User: The target is a cupin type-2 domain-containing protein, or possibly one domain of it: MSFLPRGPVVVREAEAEVTGAAPVAVRLLADASATGGALSTQRVTLGPGAEGAVPHYHRGSAELFFVLDGALRVLTGEEVVAAGPGDVLVVPPRTAHAFAAAPDAGADVLVVLAPGVERFGYFRLLAQVADGRATRAELLASQDRFDNYFLHSDVWRADRERCGVSSGRGR

The starting binder is an 83-residue minibinder: MSFSLSEIKKEIKKLKKEIEKMNLSDEYAQILYSQLTDMLRYIDGPDSEDDADLFEASLKWFEEEFDFLKEEAEEDDEDEDEQ

Modelled complex:
């Protein structure tokens, strides 16, 4: 259950919670409850070739990527699109997507879900799984809660292999 | 050629039966089973025909996770039962 917002939301980047660490850090900016469900947003900073998210989809939300710096590769349905600073990509609900920094560059990207999903817990859980403090079972069980459903994508695997890296299994 | 929703549902039910053959006291197996049940519910929902490719990709992801789970179970059995 989320509350309706009563006014504008201001989050100072330097004070925002960070999950993970180089080469994949997520700065938690506004969760859905802060915006009355209108949107949720985080900033993802990736080292060269780093995977920000494995293939997945959202049932309820569109996802916007705004590239702040570097070079991003984004799975959009059945294609991988390259994006640079100033570019916007919007993935509709129920559409496969994934993203990673280009192999020779890092990326800095603002990610917005609209309507918002209460997802700070998702990023915390991902970090806990990476640190061995939570299990893949817990991550899998969270799919409905965080509106995040994992997918297989031959297109993404081929792109990752071409770039000299492997796609993760949602860790 | 992509699977129809009917074919996808048949494959989901087949995978659920394979998971049932494992001891369902295994937490990961229980969760895979539960999530496949939820997917059947989504397929029965409105406008799901437009999402057939998405459900097929989801099913393939579950198949790969079950393969991983089976490999873990086989390794444990080999350690205990020595051939």
């Amino acid at each position: 259950m989320s509350f309706l917002p009563r006014g504008p939301v201001v989050v100072r980047e330097a004070e925002a919670e960070v999950t993970g660490a180089a080469p994949v850090a997520v700065r938690l900016l506004a969760d859905a409850s802060a915006t009355g469900g209108a949107l949720s947003t985080q900033r993802v900073t990736l080292g060269p070739g780093a995977e920000g998210a494995v293939p997945h989809y959202h049932r309820g939300s569109a996802e916007l990527f705004f590239v702040l710096d570097g070079a991003l590769r984004v799975l959009t349905g059945e294609e991988v699109v390259a994006a640079g600073p100033g570019d916007v990509l919007v993935v509709p609900p129920r559409t496969a997507h994934a993203f990673a920094a280009a192999p020779d560059a890092g990326a800095d990207v603002l990610v917005v879900l609209a309507p918002g999903v209460e997802r700070f817990g998702y990023f915390r859980l991902l970090a806990q799984v990476a640190d061995g403090r939570a299990t893949r079972a817990e991550l899998l069980a969270s799919q409905d809660r965080f509106d995040n459903y994992f997918l297989h994508s031959d297109v993404w695997r081929a792109d990752r292999e071409r770039c000299g890296v492997s796609s993760g299994r949602g860790r | 050629m992509s699977f129809s929703l009917s074919e996808i549902k048949k494959e989901i039910k087949k995978l659920k039966k394979e998971i049932e053959k494992m001891n369902l006291s295994d937490e990961y197996a229980q969760i895979l089973y539960s999530q496949l049940t939820d997917m059947l519910r989504y397929i029965d929902g409105p406008d799901s025909e437009d999402d057939a490719d998405l459900f097929e990709a989801s099913l393939k992801w579950f198949e790969e996770e079950f393969d991983f789970l089976k490999e873990e179970a086989e390794e444990d059995d080999e350690d205990e039962d020595e051939q």

Where do they meet?

Reply: The binder's second and third helices cover a patch including the target's Ala137, Leu140, Ala141 and Tyr149 to His152, bordered by its charged Arg59, Arg94, Arg136, Asp144, Asp154 and Arg157. All structures and outcomes here are predictions, with no affinity measurements behind them.

User: How would Ala57→Lys, Phe62→Leu and Glu64→Ala in the binder change the interaction?

Reply: They are predicted to weaken it. Lys57, on the third helix, keeps alanine's backbone hydrogen bond to target His152 and adds a salt bridge to target Glu78. Leu62 loses a marginal contact, while Ala64 gives up the target's His152 and Arg157. That loss may matter, but no mutation is isolated.

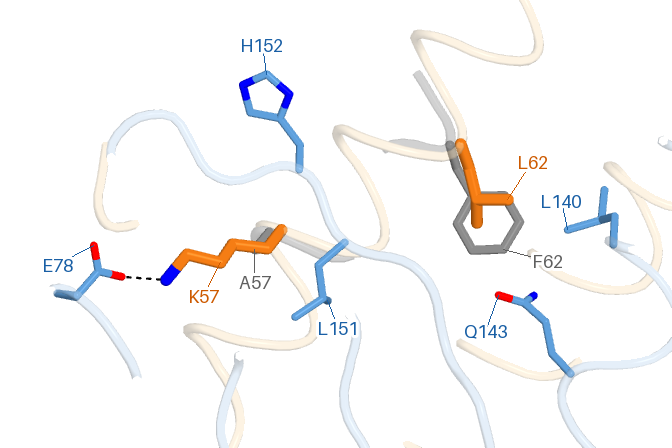
Ala57→Lys and Phe62→Leu near target Glu78, Gln143 and His152, with old side chains gray, new ones orange and target residues blue. Dashes in these pictures mark polar contacts in a single prediction; the discussion ignores those that don't recur across predictions.

User: Does the Glu27→Val, Ala57→Glu, Lys60→Asn variant lose or gain affinity?

Reply: It loses a great deal of predicted affinity, and no reliable pose emerges. Originally, Glu27 rests on target Ala137, Ala57 on target Leu151, and Lys60 pairs with target Asp154. Which change does the damage is unclear.

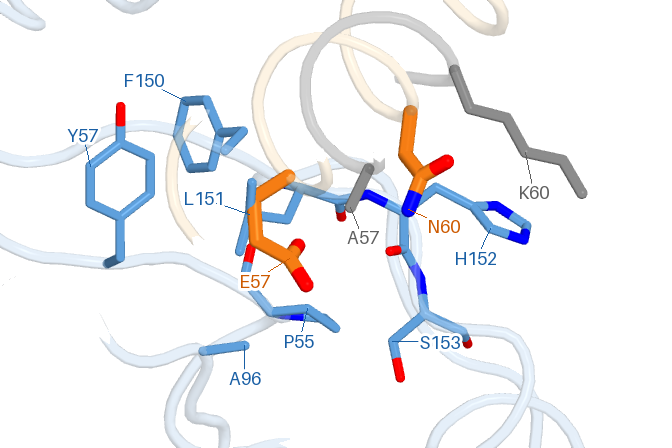
Ala57→Glu and Lys60→Asn, laid onto the earlier pose, near target Leu151 and His152.

User: Would swapping in Trp61→Phe improve the design?

Reply: No, it is predicted to be a lateral change. The smaller ring on the third helix loses target His152 but still covers the target's Leu140, Phe150 and Leu151, which apparently suffices. The starting design stays.

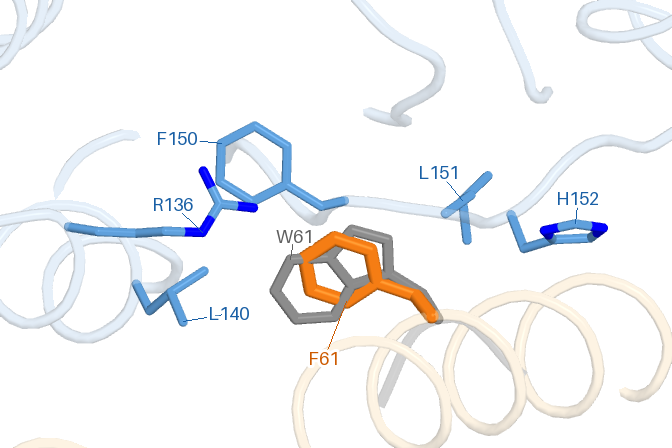
Trp61→Phe beside target Leu140, Phe150, Leu151 and His152.

User: What's the likely effect of Asp50→Lys?

Reply: Likely no real change in predicted binding. Neither side chain at this third-helix position holds a lasting contact with the target, which probably explains why reversing the charge matters little.

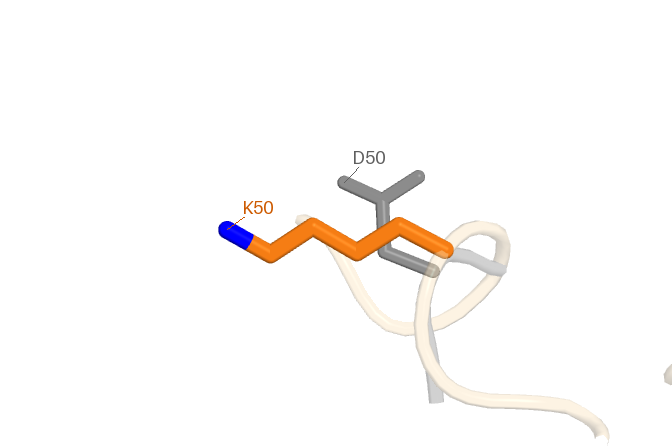
Asp50→Lys, with no target residue near enough to draw.

User: How would Leu32→Phe, Leu54→Phe and Lys60→Arg change the interaction?

Reply: They are predicted to weaken it greatly. Yet each keeps its partners on the target: Leu140 for Phe32; Tyr57, Arg94 and Leu151 for Phe54; His152 and Asp154 for Arg60. Binder Glu27 and Glu64 lose some packing, but the contacts hardly explain so large a drop.

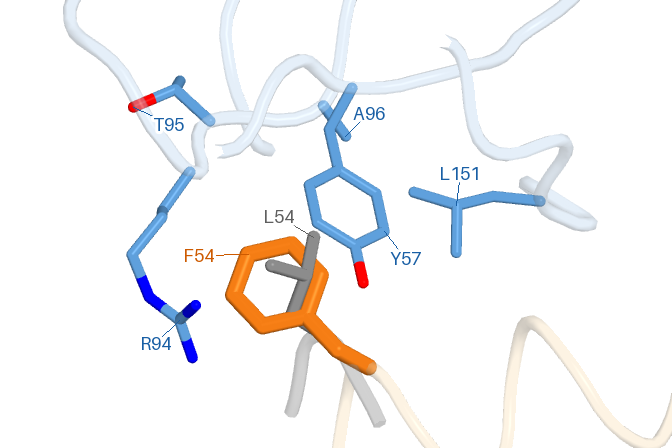
Leu54→Phe among target Tyr57, Arg94 and Leu151.

User: Is affinity lost or gained with Glu27→Arg, Glu65→Asn and Phe68→Tyr?

Reply: Neither, by the prediction. Arg27 trades target Ala137 for a salt bridge with target Glu138. Asn65 gives up salt bridges to the target's Arg136 and Arg169, while Tyr68 shifts from the latter arginine to the former. Gains and losses may cancel.

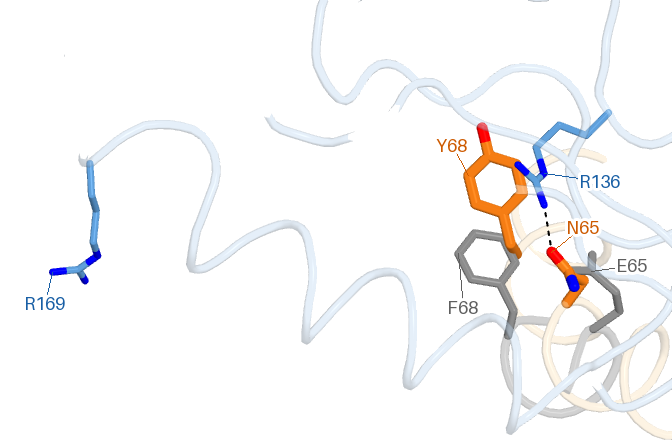
Glu65→Asn and Phe68→Tyr near target Arg136 and Arg169.

User: Would swapping in Ile31→Thr improve the design?

Reply: Yes, a predicted improvement, and this becomes the best design so far. Threonine, on the second helix, touches the same target residues as isoleucine: Ala137, Leu140 and Ala141. Elsewhere, binder Arg41 and Tyr42 gain contacts with target Asp144, and binder Phe62 reaches target Leu140, though binder Lys60 loses its polar bonds. The smaller side chain may let the helix settle more comfortably against the target's alanines.

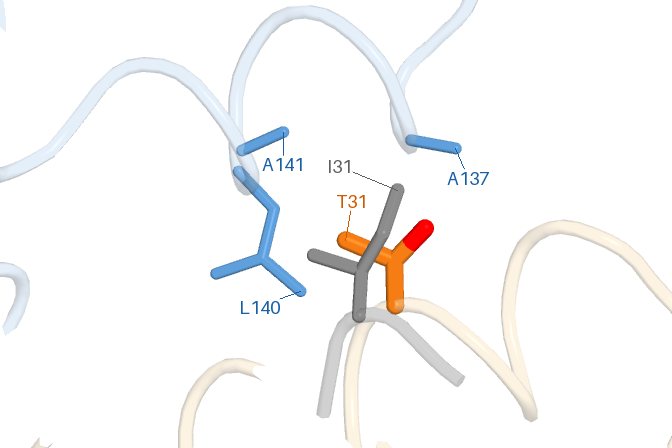
Ile31→Thr against target Ala137, Leu140 and Ala141.

User: With Thr31 carried forward, what's the likely effect of Glu65→Leu?

Reply: Likely a loss in predicted binding. Glutamate on the third helix pairs with the target's Arg136 and Arg169, whereas leucine only grazes its Leu140. Since asparagine is tolerated in combination, the trouble may be a greasy side chain beside charged groups as much as the missing salt bridges.

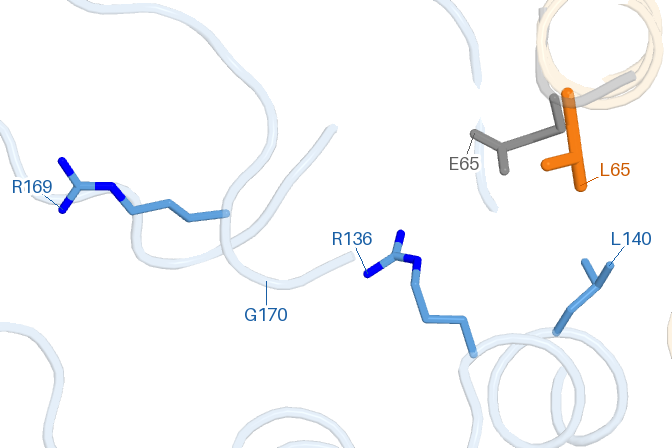
Glu65→Leu near target Arg136, Leu140 and Arg169.

User: How would Tyr42→Gln, Trp61→Thr and Phe68→Glu change the interaction?

Reply: They are predicted to weaken it sharply, and the binder adopts a different pose. Gln42 moves from the target's Arg59, Asp144 and Tyr149 to its His152 and Asp154. Thr61 leaves the hydrophobic patch for target Tyr149, and Glu68 pairs with target Arg59. Removing three aromatic rings plausibly unseats the binder, though their shares cannot be separated.

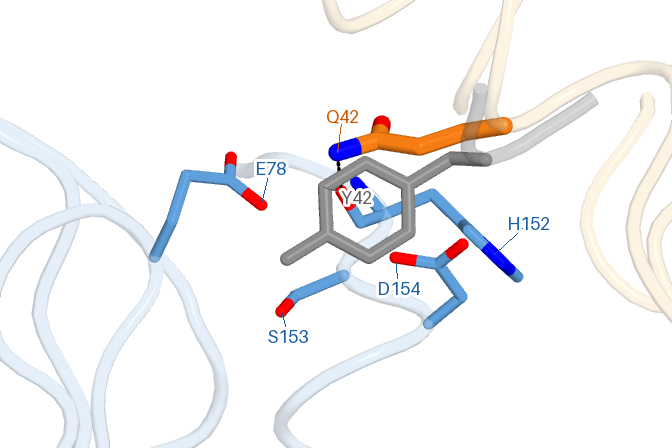
Tyr42→Gln near target His152 and Asp154, with the old binder laid onto the new pose.

User: Does the Phe68→Leu variant lose or gain affinity?

Reply: The prediction shows neither gain nor loss. Phenylalanine lies against target Arg169, and leucine finds no stable partner, so this third-helix contact seems dispensable.

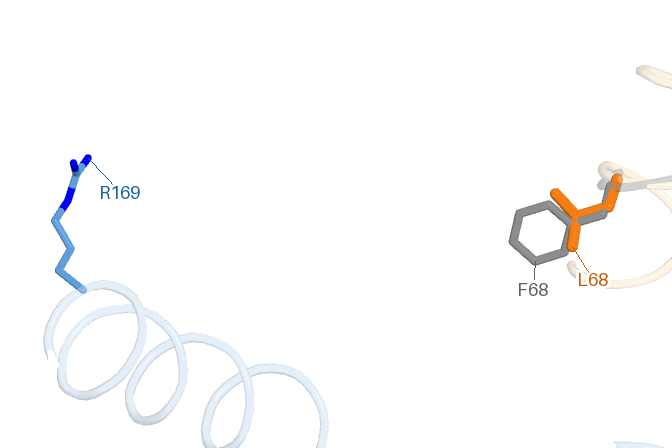
Phe68→Leu near target Arg169.

User: Would swapping the best design so far for the Ser58→Lys variant help?

Reply: No, it is a predicted setback. Serine, on the third helix, only brushes the target's Phe150 and Leu151. Lysine adds hydrogen bonds to target Gln143 and the Phe150 backbone, but binder Thr31, Leu32 and Gln35 lose packing on target Ala137 or Leu140. The long side chain may wedge the surfaces apart.

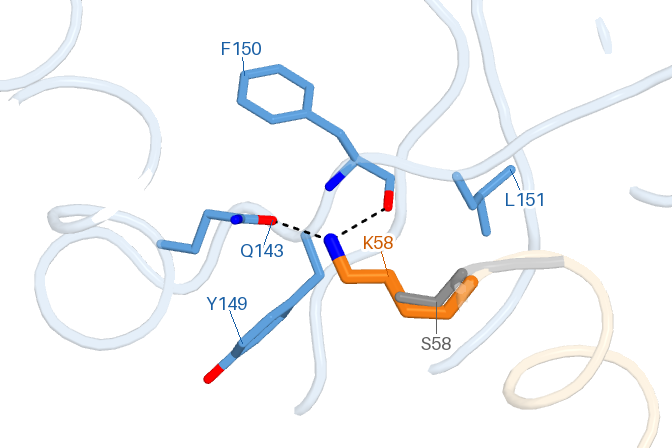
Ser58→Lys beside target Gln143, Phe150 and Leu151.

User: What's the likely effect of Asp51→Thr, Glu65→Tyr and Glu72→Gln?

Reply: Likely a drop in predicted binding. Thr51 loses salt bridges to the target's Arg59 and Arg94, Tyr65 trades two more for packing on target Leu140, and Gln72 loses a faint touch on target Arg169. Stripping acids from beside these arginines probably hurts, though no single mutation can be blamed.

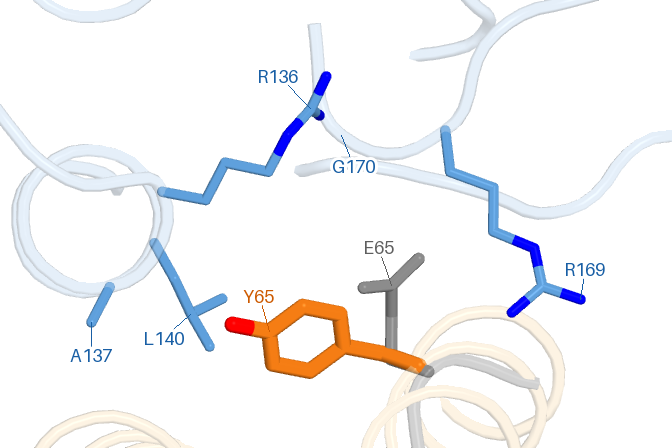
Glu65→Tyr near target Arg136, Leu140 and Arg169.

User: How would Leu54→Tyr, Glu64→Arg and Glu65→Ile change the interaction?

Reply: They are predicted to weaken it severely, leaving no trustworthy pose. Leu54 normally sits against the target's Tyr57 and Arg94, and both glutamates pair with target arginines. Crowding, repulsion from target Arg157 and lost salt bridges could all contribute.

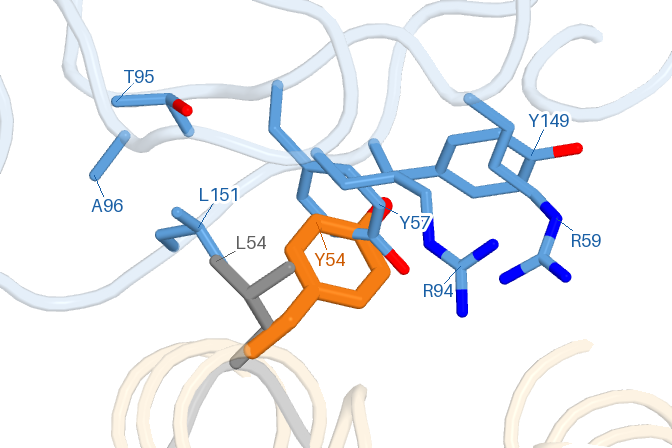
Leu54→Tyr, laid onto the earlier pose, near target Tyr57, Arg59 and Arg94.

User: Does the Glu27→Tyr variant lose or gain affinity?

Reply: It loses predicted affinity heavily, and its pose is uncertain. Glutamate, on the second helix, rests on target Ala137. Arginine is tolerated here in one combination and valine appears in an unfavorable one, so the position may prefer a flexible, polar side chain of either charge.

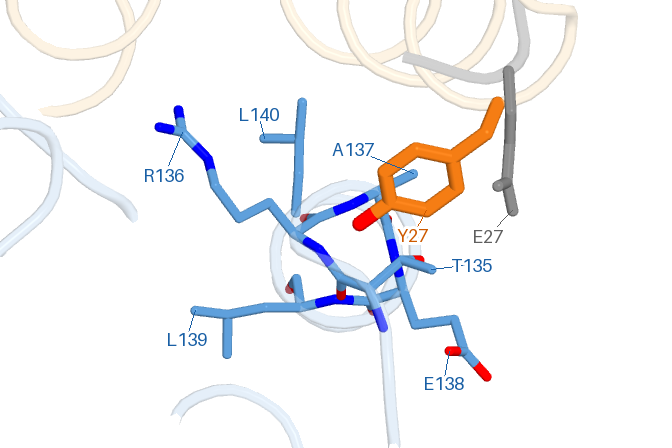
Glu27→Tyr, laid onto the earlier pose, near target Ala137 and Glu138.

User: Would swapping in Tyr42→Met, Asp50→Lys and Trp61→Phe improve the design?

Reply: Yes, it is predicted to be an improvement, and all three are kept. Met42, on the second helix, still lies against the target's Arg59 and Tyr149 but loses tyrosine's hydrogen bonds. Phe61 covers the hydrophobic patch, and binder Lys60 regains its salt bridge to target Asp154. Lys50 comes near target Arg94, a like charge. Lys50 and Phe61 each change little in the starting design, but Met42 is never tried alone, so the credit belongs to the combination.

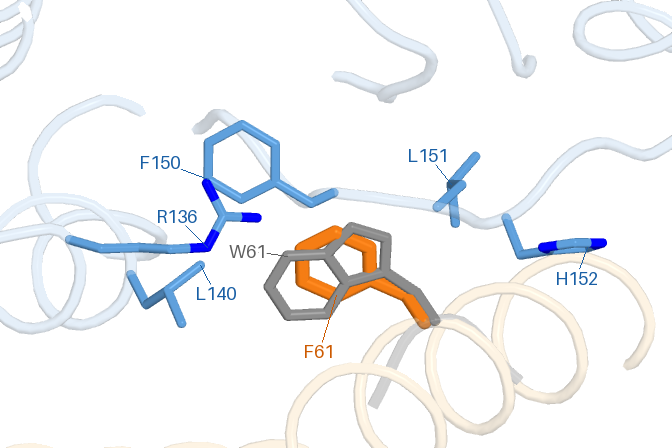
Trp61→Phe against target Leu140, Phe150 and Leu151.

User: Which design comes out best overall?

Reply: The one carrying Ile31→Thr, Tyr42→Met, Asp50→Lys and Trp61→Phe, which has a confidently modelled interface and is predicted to bind better than the start.

Its sequence is: MSFSLSEIKKEIKKLKKEIEKMNLSDEYAQTLYSQLTDMLRMIDGPDSEKDADLFEASLKFFEEEFDFLKEEAEEDDEDEDEQ

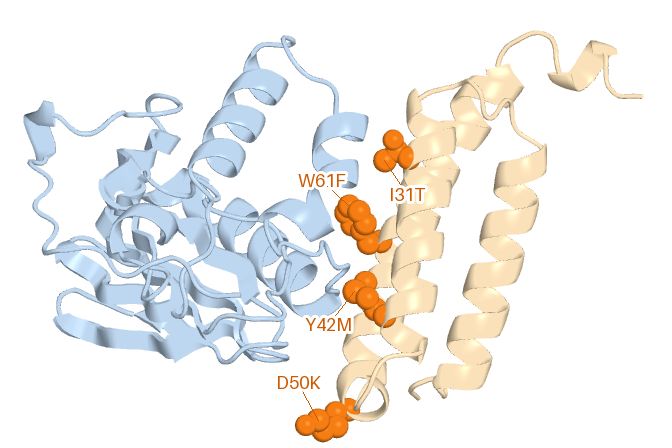
The final complex, with the target pale blue, the binder pale orange and side chains that differ from the start as orange spheres.

User: What does this target want from a binder?

Reply: The predictions favor a snug hydrophobic center: an aromatic ring at binder position 61 over the target's Leu140, Phe150 and Leu151, threonine rather than isoleucine at 31, and a small residue at 58. Methionine or tyrosine at 42 suits target Arg59 and Tyr149. The best design also keeps Gln35 bonded to target Gln143, Leu54 against target Tyr57, and Ala57 beside target His152.

Around that center, they favor complementary charges: binder Asp51, Glu64 and Glu65 facing the target's Arg94, Arg157 and Arg136, and binder Lys60 facing its Asp154. Binder positions 50 and 68 look more forgiving.

They disfavor tyrosine at 27, lysine at 58 and hydrophobic residues at 65. Aromatics at 54 and threonine at 61 also look risky, although that evidence comes only from combined mutations.